User: My target is acylphosphatase, a small enzyme that hydrolyses acyl phosphates. Where does my antibody Fv sit on it?

Target: MATSERVCRHLSIHGRVQGVWYRESMRQFAESRAITGWVRNRMDGSVEAMVQGAPEAVEAIIRWAHRGPEAAQVDRVDVSAGDGDFPTFEKRTTG

Starting Fv: VH: EVQLQQSGPELEKPGASVKISCKASGYTFTKFAINWVKQSNGKSLEWIGNIYAGTGSASYNQKFKGRATLTVDKSSSTAYMQLKSLTSEDSAVYYCARFSAETFGLAYWGQGTTLTVSS VL: DIQMTQSPASLSASVGETVTITCRASKNIGDFLAWYQQKQGKSPQLLVYNADKLAEGVPSRFSGSGSGTQFSLKINSLQPEDFGSYYCQHDFIIPFTFGGGTKLEIK

Model: It sits mainly on two helices, one carrying target Arg27 to Arg33 and the other Glu56 to Arg67, and reaches nearby loops. All structures and binding effects here are computed, so experiments might show something different. HC and LC mark the antibody's heavy and light chains, and numbering is sequential along each chain.

User: What happens with threonine in place of HC Ser59, alanine in place of HC Phe104 and isoleucine in place of LC Phe96?

Model: This variant is predicted to impair binding greatly. HC Phe104, in CDR-H3, rests against target Arg33, Glu56, Ala57 and Ala60, while the other two residues only graze the site. Alanine may leave a gap between the helices, but no reliable pose emerges to show it. The starting Fv remains the working design.

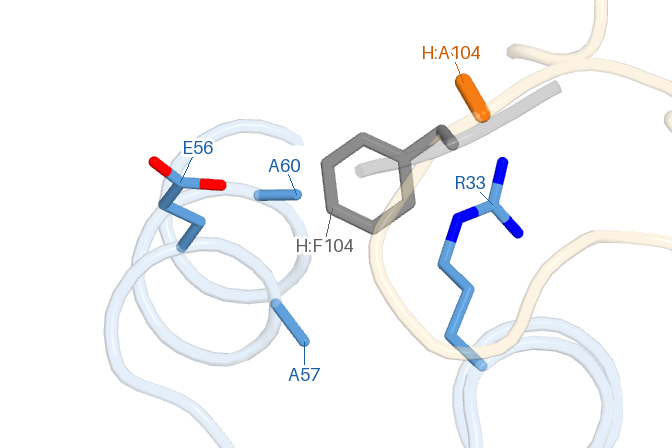
Alanine (orange) in place of HC Phe104 (gray), with target Arg33, Glu56, Ala57 and Ala60 in blue. Throughout, dashed lines are the polar contacts of just the one model drawn; the description keeps to bonds found in a majority of the models.

User: And leucine in place of HC Tyr52, with tryptophan in place of LC Asp91?

Model: Predicted binding is severely impaired, and both are dropped. HC Tyr52 in CDR-H2 lies against target Glu31 and Thr88, and LC Asp91 in CDR-L3 forms a salt bridge with target Arg33. The variant cannot be placed with confidence, but trading that charge for a bulky ring is a plausible cause.

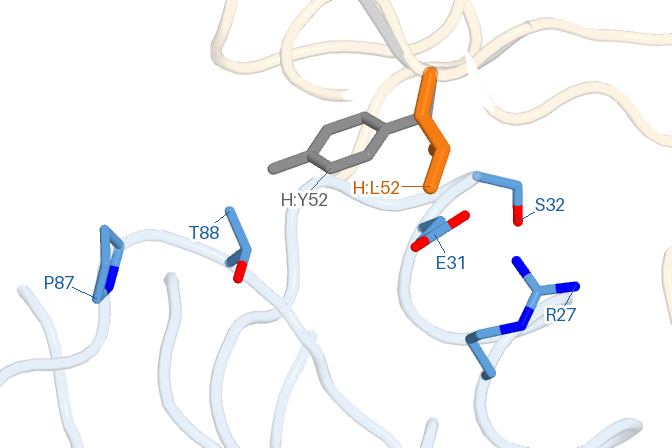
Leucine in place of HC Tyr52, overlaid on the earlier pose near target Glu31 and Thr88.

User: What about serine in place of HC Glu102 and leucine in place of HC Phe104?

Model: The pair is predicted to improve binding and enters the working design. In CDR-H3, serine gives up glutamate's contact with target Thr3 and brushes Ala54 and Glu56, perhaps easing repulsion between acids. Leucine still covers target Arg33 and Ala57, and LC Ile93 gains contact with target Trp64.

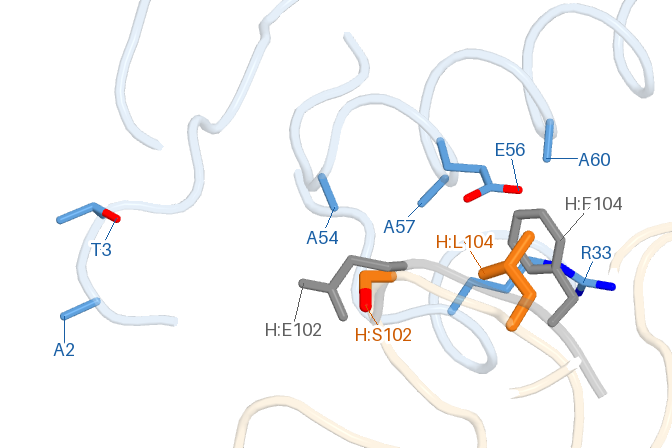
Serine and leucine in place of HC Glu102 and Phe104, near target Thr3, Arg33, Glu56 and Ala57.

User: How does tyrosine fare in place of both HC Thr55 and HC Ser57?

Model: It is predicted to impair binding, so neither stays. In CDR-H2, position 57 trades a hydrogen bond to target Arg27 for packing, and both position 55 and HC Tyr52 loosen from target Thr88. Two extra rings may fit this edge poorly.

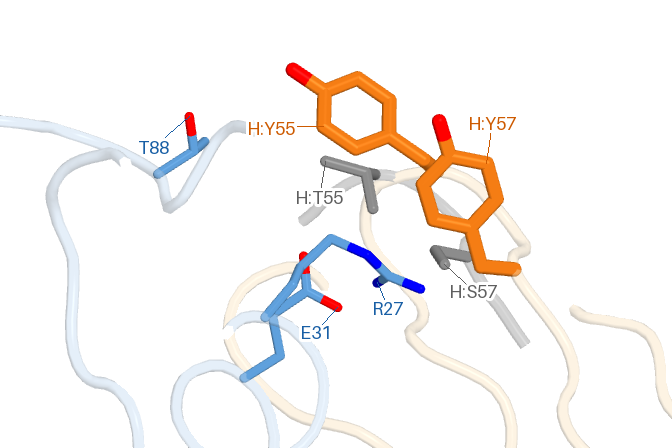
Tyrosines in place of HC Thr55 and Ser57, beside target Arg27, Glu31 and Thr88.

User: Asparagine in place of HC Tyr52, with leucine in place of LC Phe92?

Model: A large impairment is predicted, and the variant is set aside. Asparagine hydrogen-bonds to target Glu31 but loses Thr88. In CDR-L3, leucine still meets target Trp64 and Arg67, but without the backbone hydrogen bond to Trp64. Other contacts go too, including the bond from HC Ser57 to target Arg27.

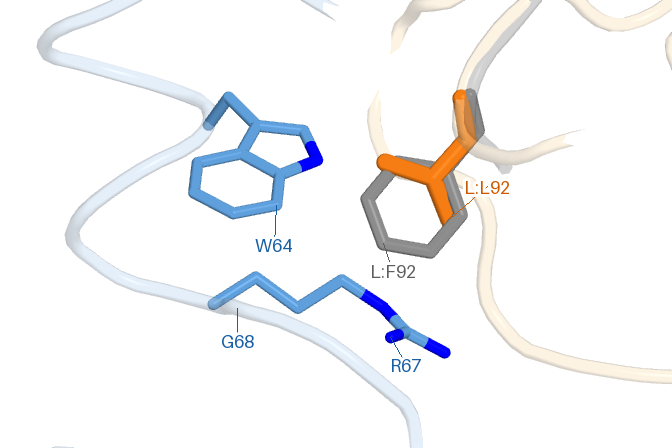
Leucine in place of LC Phe92, with target Trp64, Arg67 and Gly68.

User: What of tyrosine in place of HC Ser102 and tryptophan in place of LC Asp31?

Model: They are predicted to impair binding sharply and are not kept. The salt bridge from Asp31 in CDR-L1 to target Arg63 disappears, and the Fv adopts a different pose. Tryptophan lies on target Arg67 and tyrosine makes a backbone hydrogen bond to Arg63, apparently poor compensation for the charge pair.

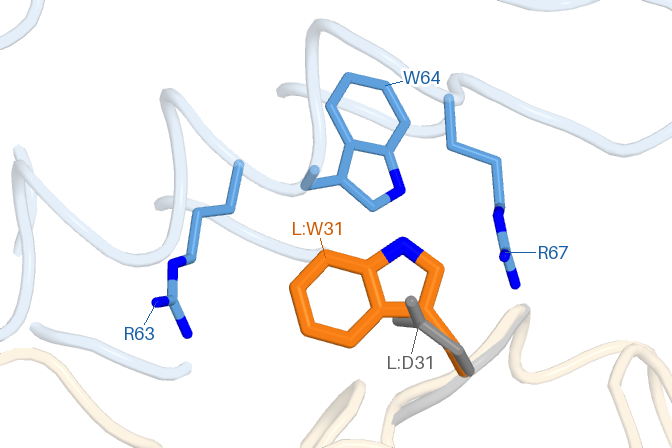
Tryptophan in place of LC Asp31 near target Arg63 and Arg67, with the earlier binder overlaid on the new pose.

User: And tryptophans in place of LC Phe92 and Ile94, plus valine in place of LC Phe96?

Model: Modelled binding is greatly impaired, so the working design stands. The original CDR-L3 residues meet target Trp64 and Arg67, Gln28 and, faintly, Ser32, respectively. Two tryptophans could crowd the loop, though without a dependable pose that is conjecture.

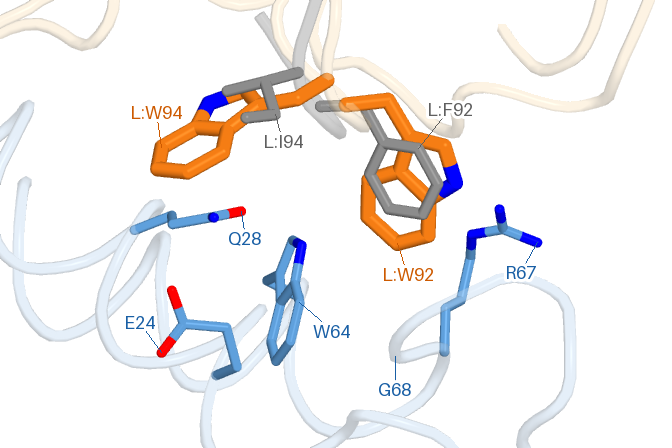
Tryptophans in place of LC Phe92 and Ile94, superimposed on the earlier pose near target Gln28, Trp64 and Arg67.

User: What about proline in place of HC Thr103, glutamine in place of HC Leu104 and methionine in place of HC Leu106?

Model: This CDR-H3 variant is predicted to improve binding and becomes the working design. Glutamine keeps leucine's contact with target Ala57, adds Glu56 and hydrogen-bonds to Arg33, so its polar tip seems to suit these charged neighbours. HC Ser102 also gains a hydrogen bond to target Glu56. Position 103 still only skims that residue and 106 makes no lasting contact, so any contribution from them may come through loop shape.

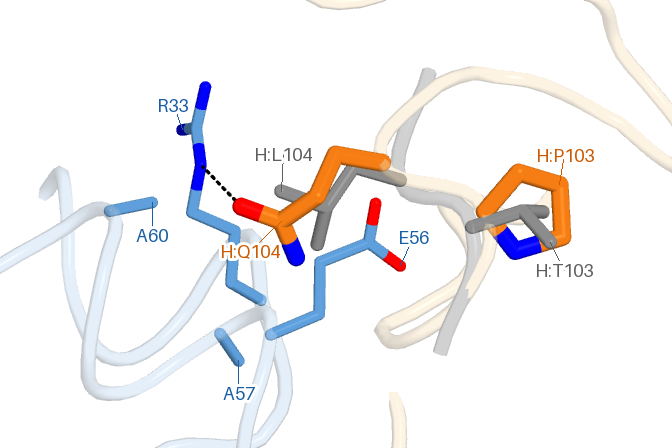
Proline and glutamine in place of HC Thr103 and Leu104, near target Arg33, Glu56 and Ala57.

User: Isoleucine in place of LC Gly30, with methionine in place of LC Ile94?

Model: Predicted binding improves, and both are carried forward. Isoleucine gives CDR-L1 a side chain against target Arg67 where glycine had none, and methionine keeps the contact with target Gln28. The added packing may outweigh two lost contacts, LC Asn28 with target Arg67 and LC Phe32 with target Arg63.

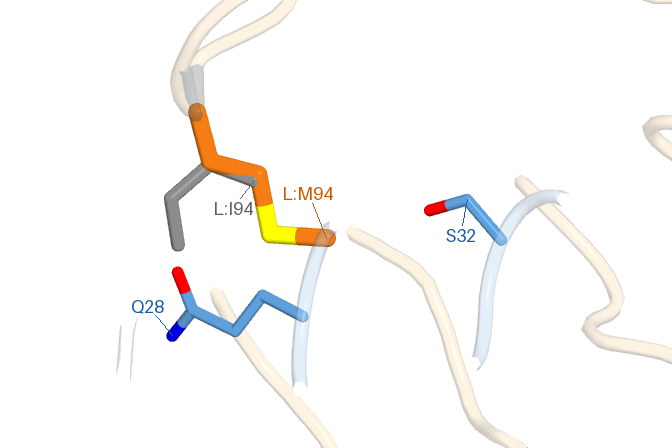
Methionine in place of LC Ile94, with target Gln28 and Ser32.

User: How about arginine in place of HC Ser102, glutamine in place of LC Asp91 and valine in place of LC Ile93?

Model: Together they are predicted to impair binding heavily and are discarded. Glutamine retains the backbone hydrogen bond to target Arg33 but cannot form the salt bridge. Arginine loses serine's bond to target Glu56, and the shorter valine largely withdraws from target Trp64 and Pro69. Any of these losses could matter.

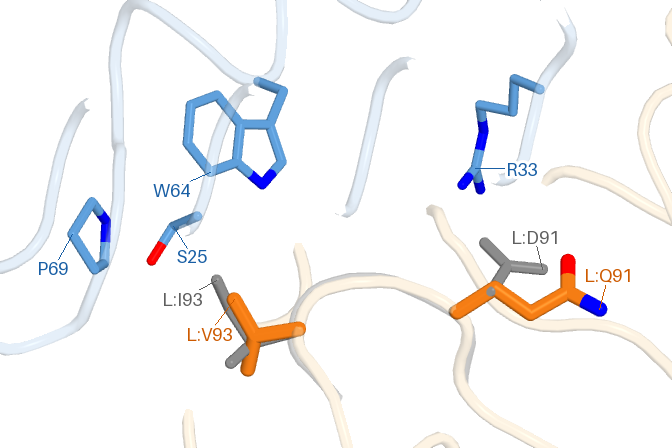
Glutamine and valine in place of LC Asp91 and Ile93, near target Arg33, Trp64 and Pro69.

User: And leucine in place of HC Phe32, with tryptophan in place of LC Phe96?

Model: Predicted binding is about the same, so neither is adopted. Leucine in CDR-H1 eases off target Ala34, while tryptophan rests on target Ser32 as phenylalanine does. A hydrogen bond gained between HC Ser57 and target Glu31 may offset one lost between HC Ser102 and target Glu56.

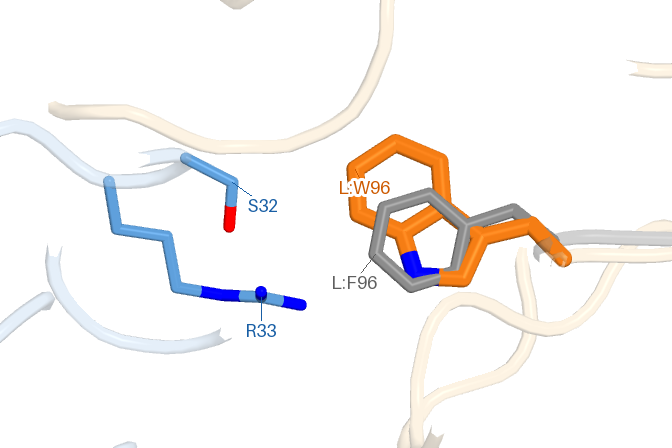
Tryptophan in place of LC Phe96, beside target Ser32 and Arg33.

User: Tryptophan in place of HC Lys31 and histidine in place of HC Tyr52?

Model: Little change is predicted, and the working design stays. Position 31 in CDR-H1 hardly reaches target Ala34 with either side chain. Histidine preserves the packing on target Glu31, suggesting that a smaller ring suffices.

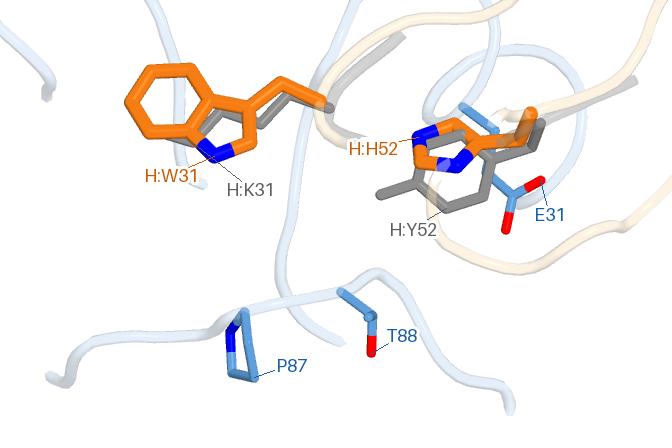
Tryptophan and histidine in place of HC Lys31 and Tyr52, with target Glu31, Pro87 and Thr88.

User: What does arginine do in place of both HC Thr55 and LC Lys53?

Model: It leaves predicted binding essentially unchanged and is not retained. Both positions go from marginal contact to salt bridges, HC Arg55 with target Glu31 and LC Arg53, in CDR-L2, with target Glu56. They also approach target Arg27 and Arg63, respectively, so repulsion may cancel the gain.

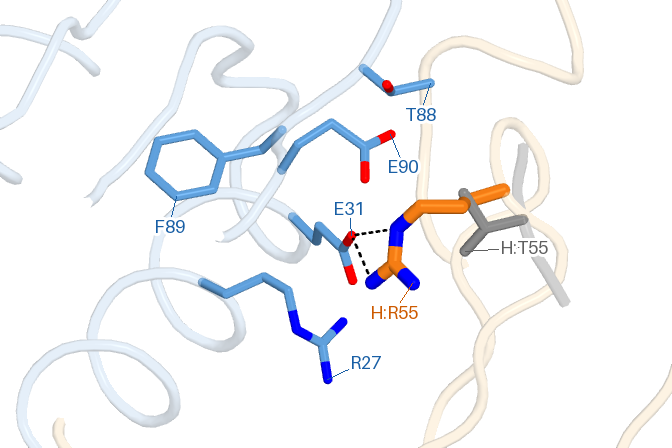
Arginine in place of HC Thr55, near target Arg27, Glu31 and Thr88.

User: What about histidine in place of HC Phe32, valine in place of HC Ala33 and leucine in place of LC Phe92?

Model: This set is predicted to impair binding greatly and is dropped. The pose shifts, and valine takes over the contact with target Ala34 while histidine just reaches Glu56. Leucine leaves target Trp64 and Arg67 for Phe29 and Arg33, and HC contacts with target Arg27, Glu31 and Ser32 are lost.

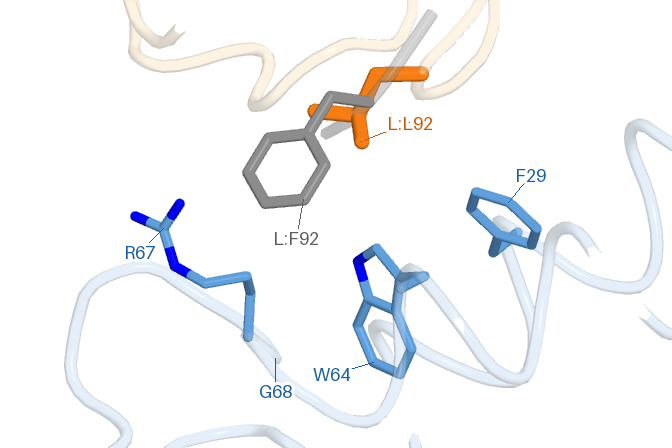
Leucine in place of LC Phe92, with target Phe29, Trp64 and Arg67.

User: And glutamine in place of LC Asn28, with tryptophan in place of LC Phe92?

Model: Computed binding is impaired, so both are left out. Glutamine in CDR-L1 settles against target Arg67, and tryptophan spreads over target Trp64, Arg67 and Gly68. However, Trp64 loses both the backbone hydrogen bond and its contact with LC Ile93, suggesting that the larger ring unsettles the loop.

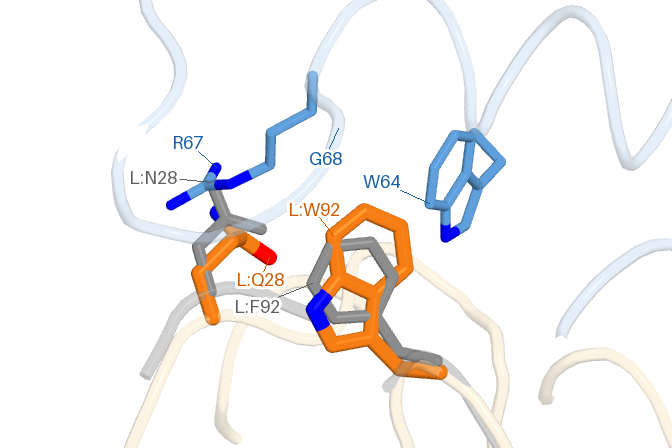
Glutamine and tryptophan in place of LC Asn28 and Phe92, near target Trp64, Arg67 and Gly68.

User: Glutamate in place of HC Phe99, valine in place of LC Phe92 and glutamine in place of LC Phe96?

Model: A severe impairment is predicted, and none is kept. HC Phe99 in CDR-H3 covers target Ser32 and Arg33, while the two LC rings cover target Ser32, Trp64 and Arg67. Removing all three probably strips away central packing, though no trustworthy pose shows the new contacts.

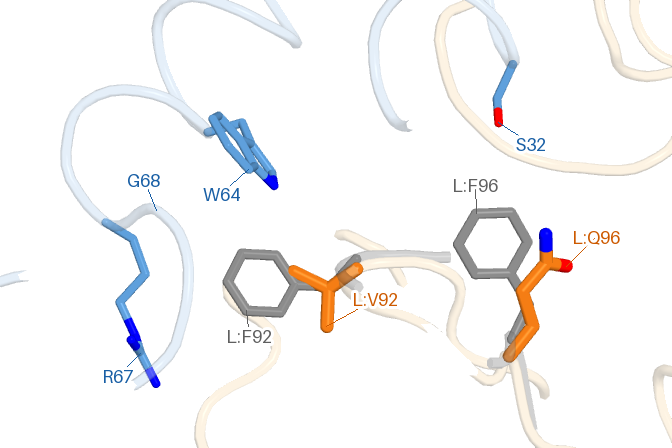
Valine and glutamine in place of LC Phe92 and Phe96, overlaid on the earlier pose near target Ser32, Trp64 and Arg67.

User: How about asparagine in place of HC Ala101 and methionine in place of LC Ile30?

Model: The pair is predicted to impair binding and is set aside. Asparagine in CDR-H3 turns several glancing contacts into packing on target Ala54, and methionine keeps target Arg67 while adding Arg63. These contacts do not explain the decline.

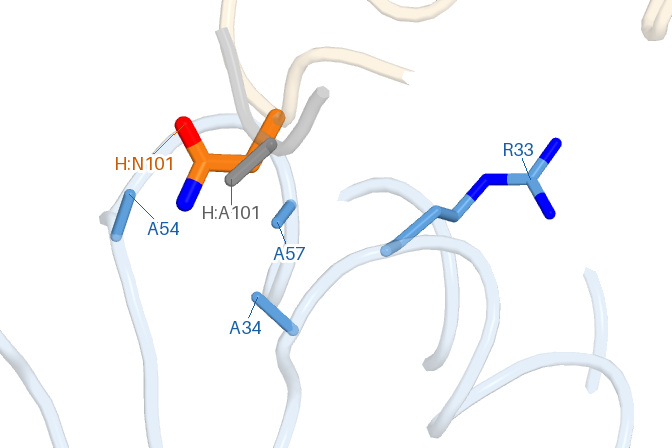
Asparagine in place of HC Ala101, with target Arg33, Ala34, Ala54 and Ala57.

User: Which design is best overall?

Model: It is the working design with HC Ser102, Pro103, Gln104 and Met106 and LC Ile30 and Met94. Its interface is confidently modelled, and its predicted binding is greatly improved over the start.

Final Fv: VH: EVQLQQSGPELEKPGASVKISCKASGYTFTKFAINWVKQSNGKSLEWIGNIYAGTGSASYNQKFKGRATLTVDKSSSTAYMQLKSLTSEDSAVYYCARFSASPQGMAYWGQGTTLTVSS VL: DIQMTQSPASLSASVGETVTITCRASKNIIDFLAWYQQKQGKSPQLLVYNADKLAEGVPSRFSGSGSGTQFSLKINSLQPEDFGSYYCQHDFIMPFTFGGGTKLEIK

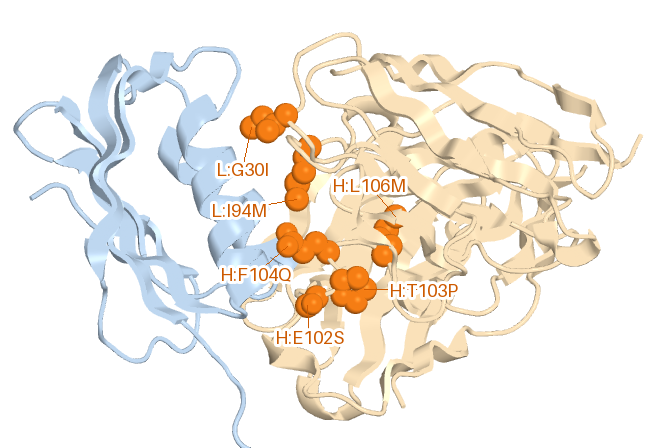
The whole final complex, with the target pale blue, the Fv pale orange and the substituted side chains as orange spheres.

User: What does this target want from a binder?

Model: The predictions favor aspartates at LC 91 and 31 to pair with target Arg33 and Arg63, and phenylalanine at LC 92 against target Trp64 and Arg67. Rings at HC 99 and LC 96 cover target Ser32, and another at HC 52 meets target Glu31.

Around these, they favor hydrogen-bonding side chains: serine at HC 57 for target Arg27, serine at HC 102 for target Glu56 and glutamine at HC 104 for target Arg33. Aliphatic side chains at LC 30, 93 and 94 pack against target Arg67, Trp64 and Gln28, respectively.

They disfavor removing either aspartate, replacing LC Phe92, cutting HC 104 to alanine or putting tyrosines at HC 55 and 57, and new salt bridges beside like charges bring no clear gain. Every variant combines substitutions, so each preference for a single position remains an inference.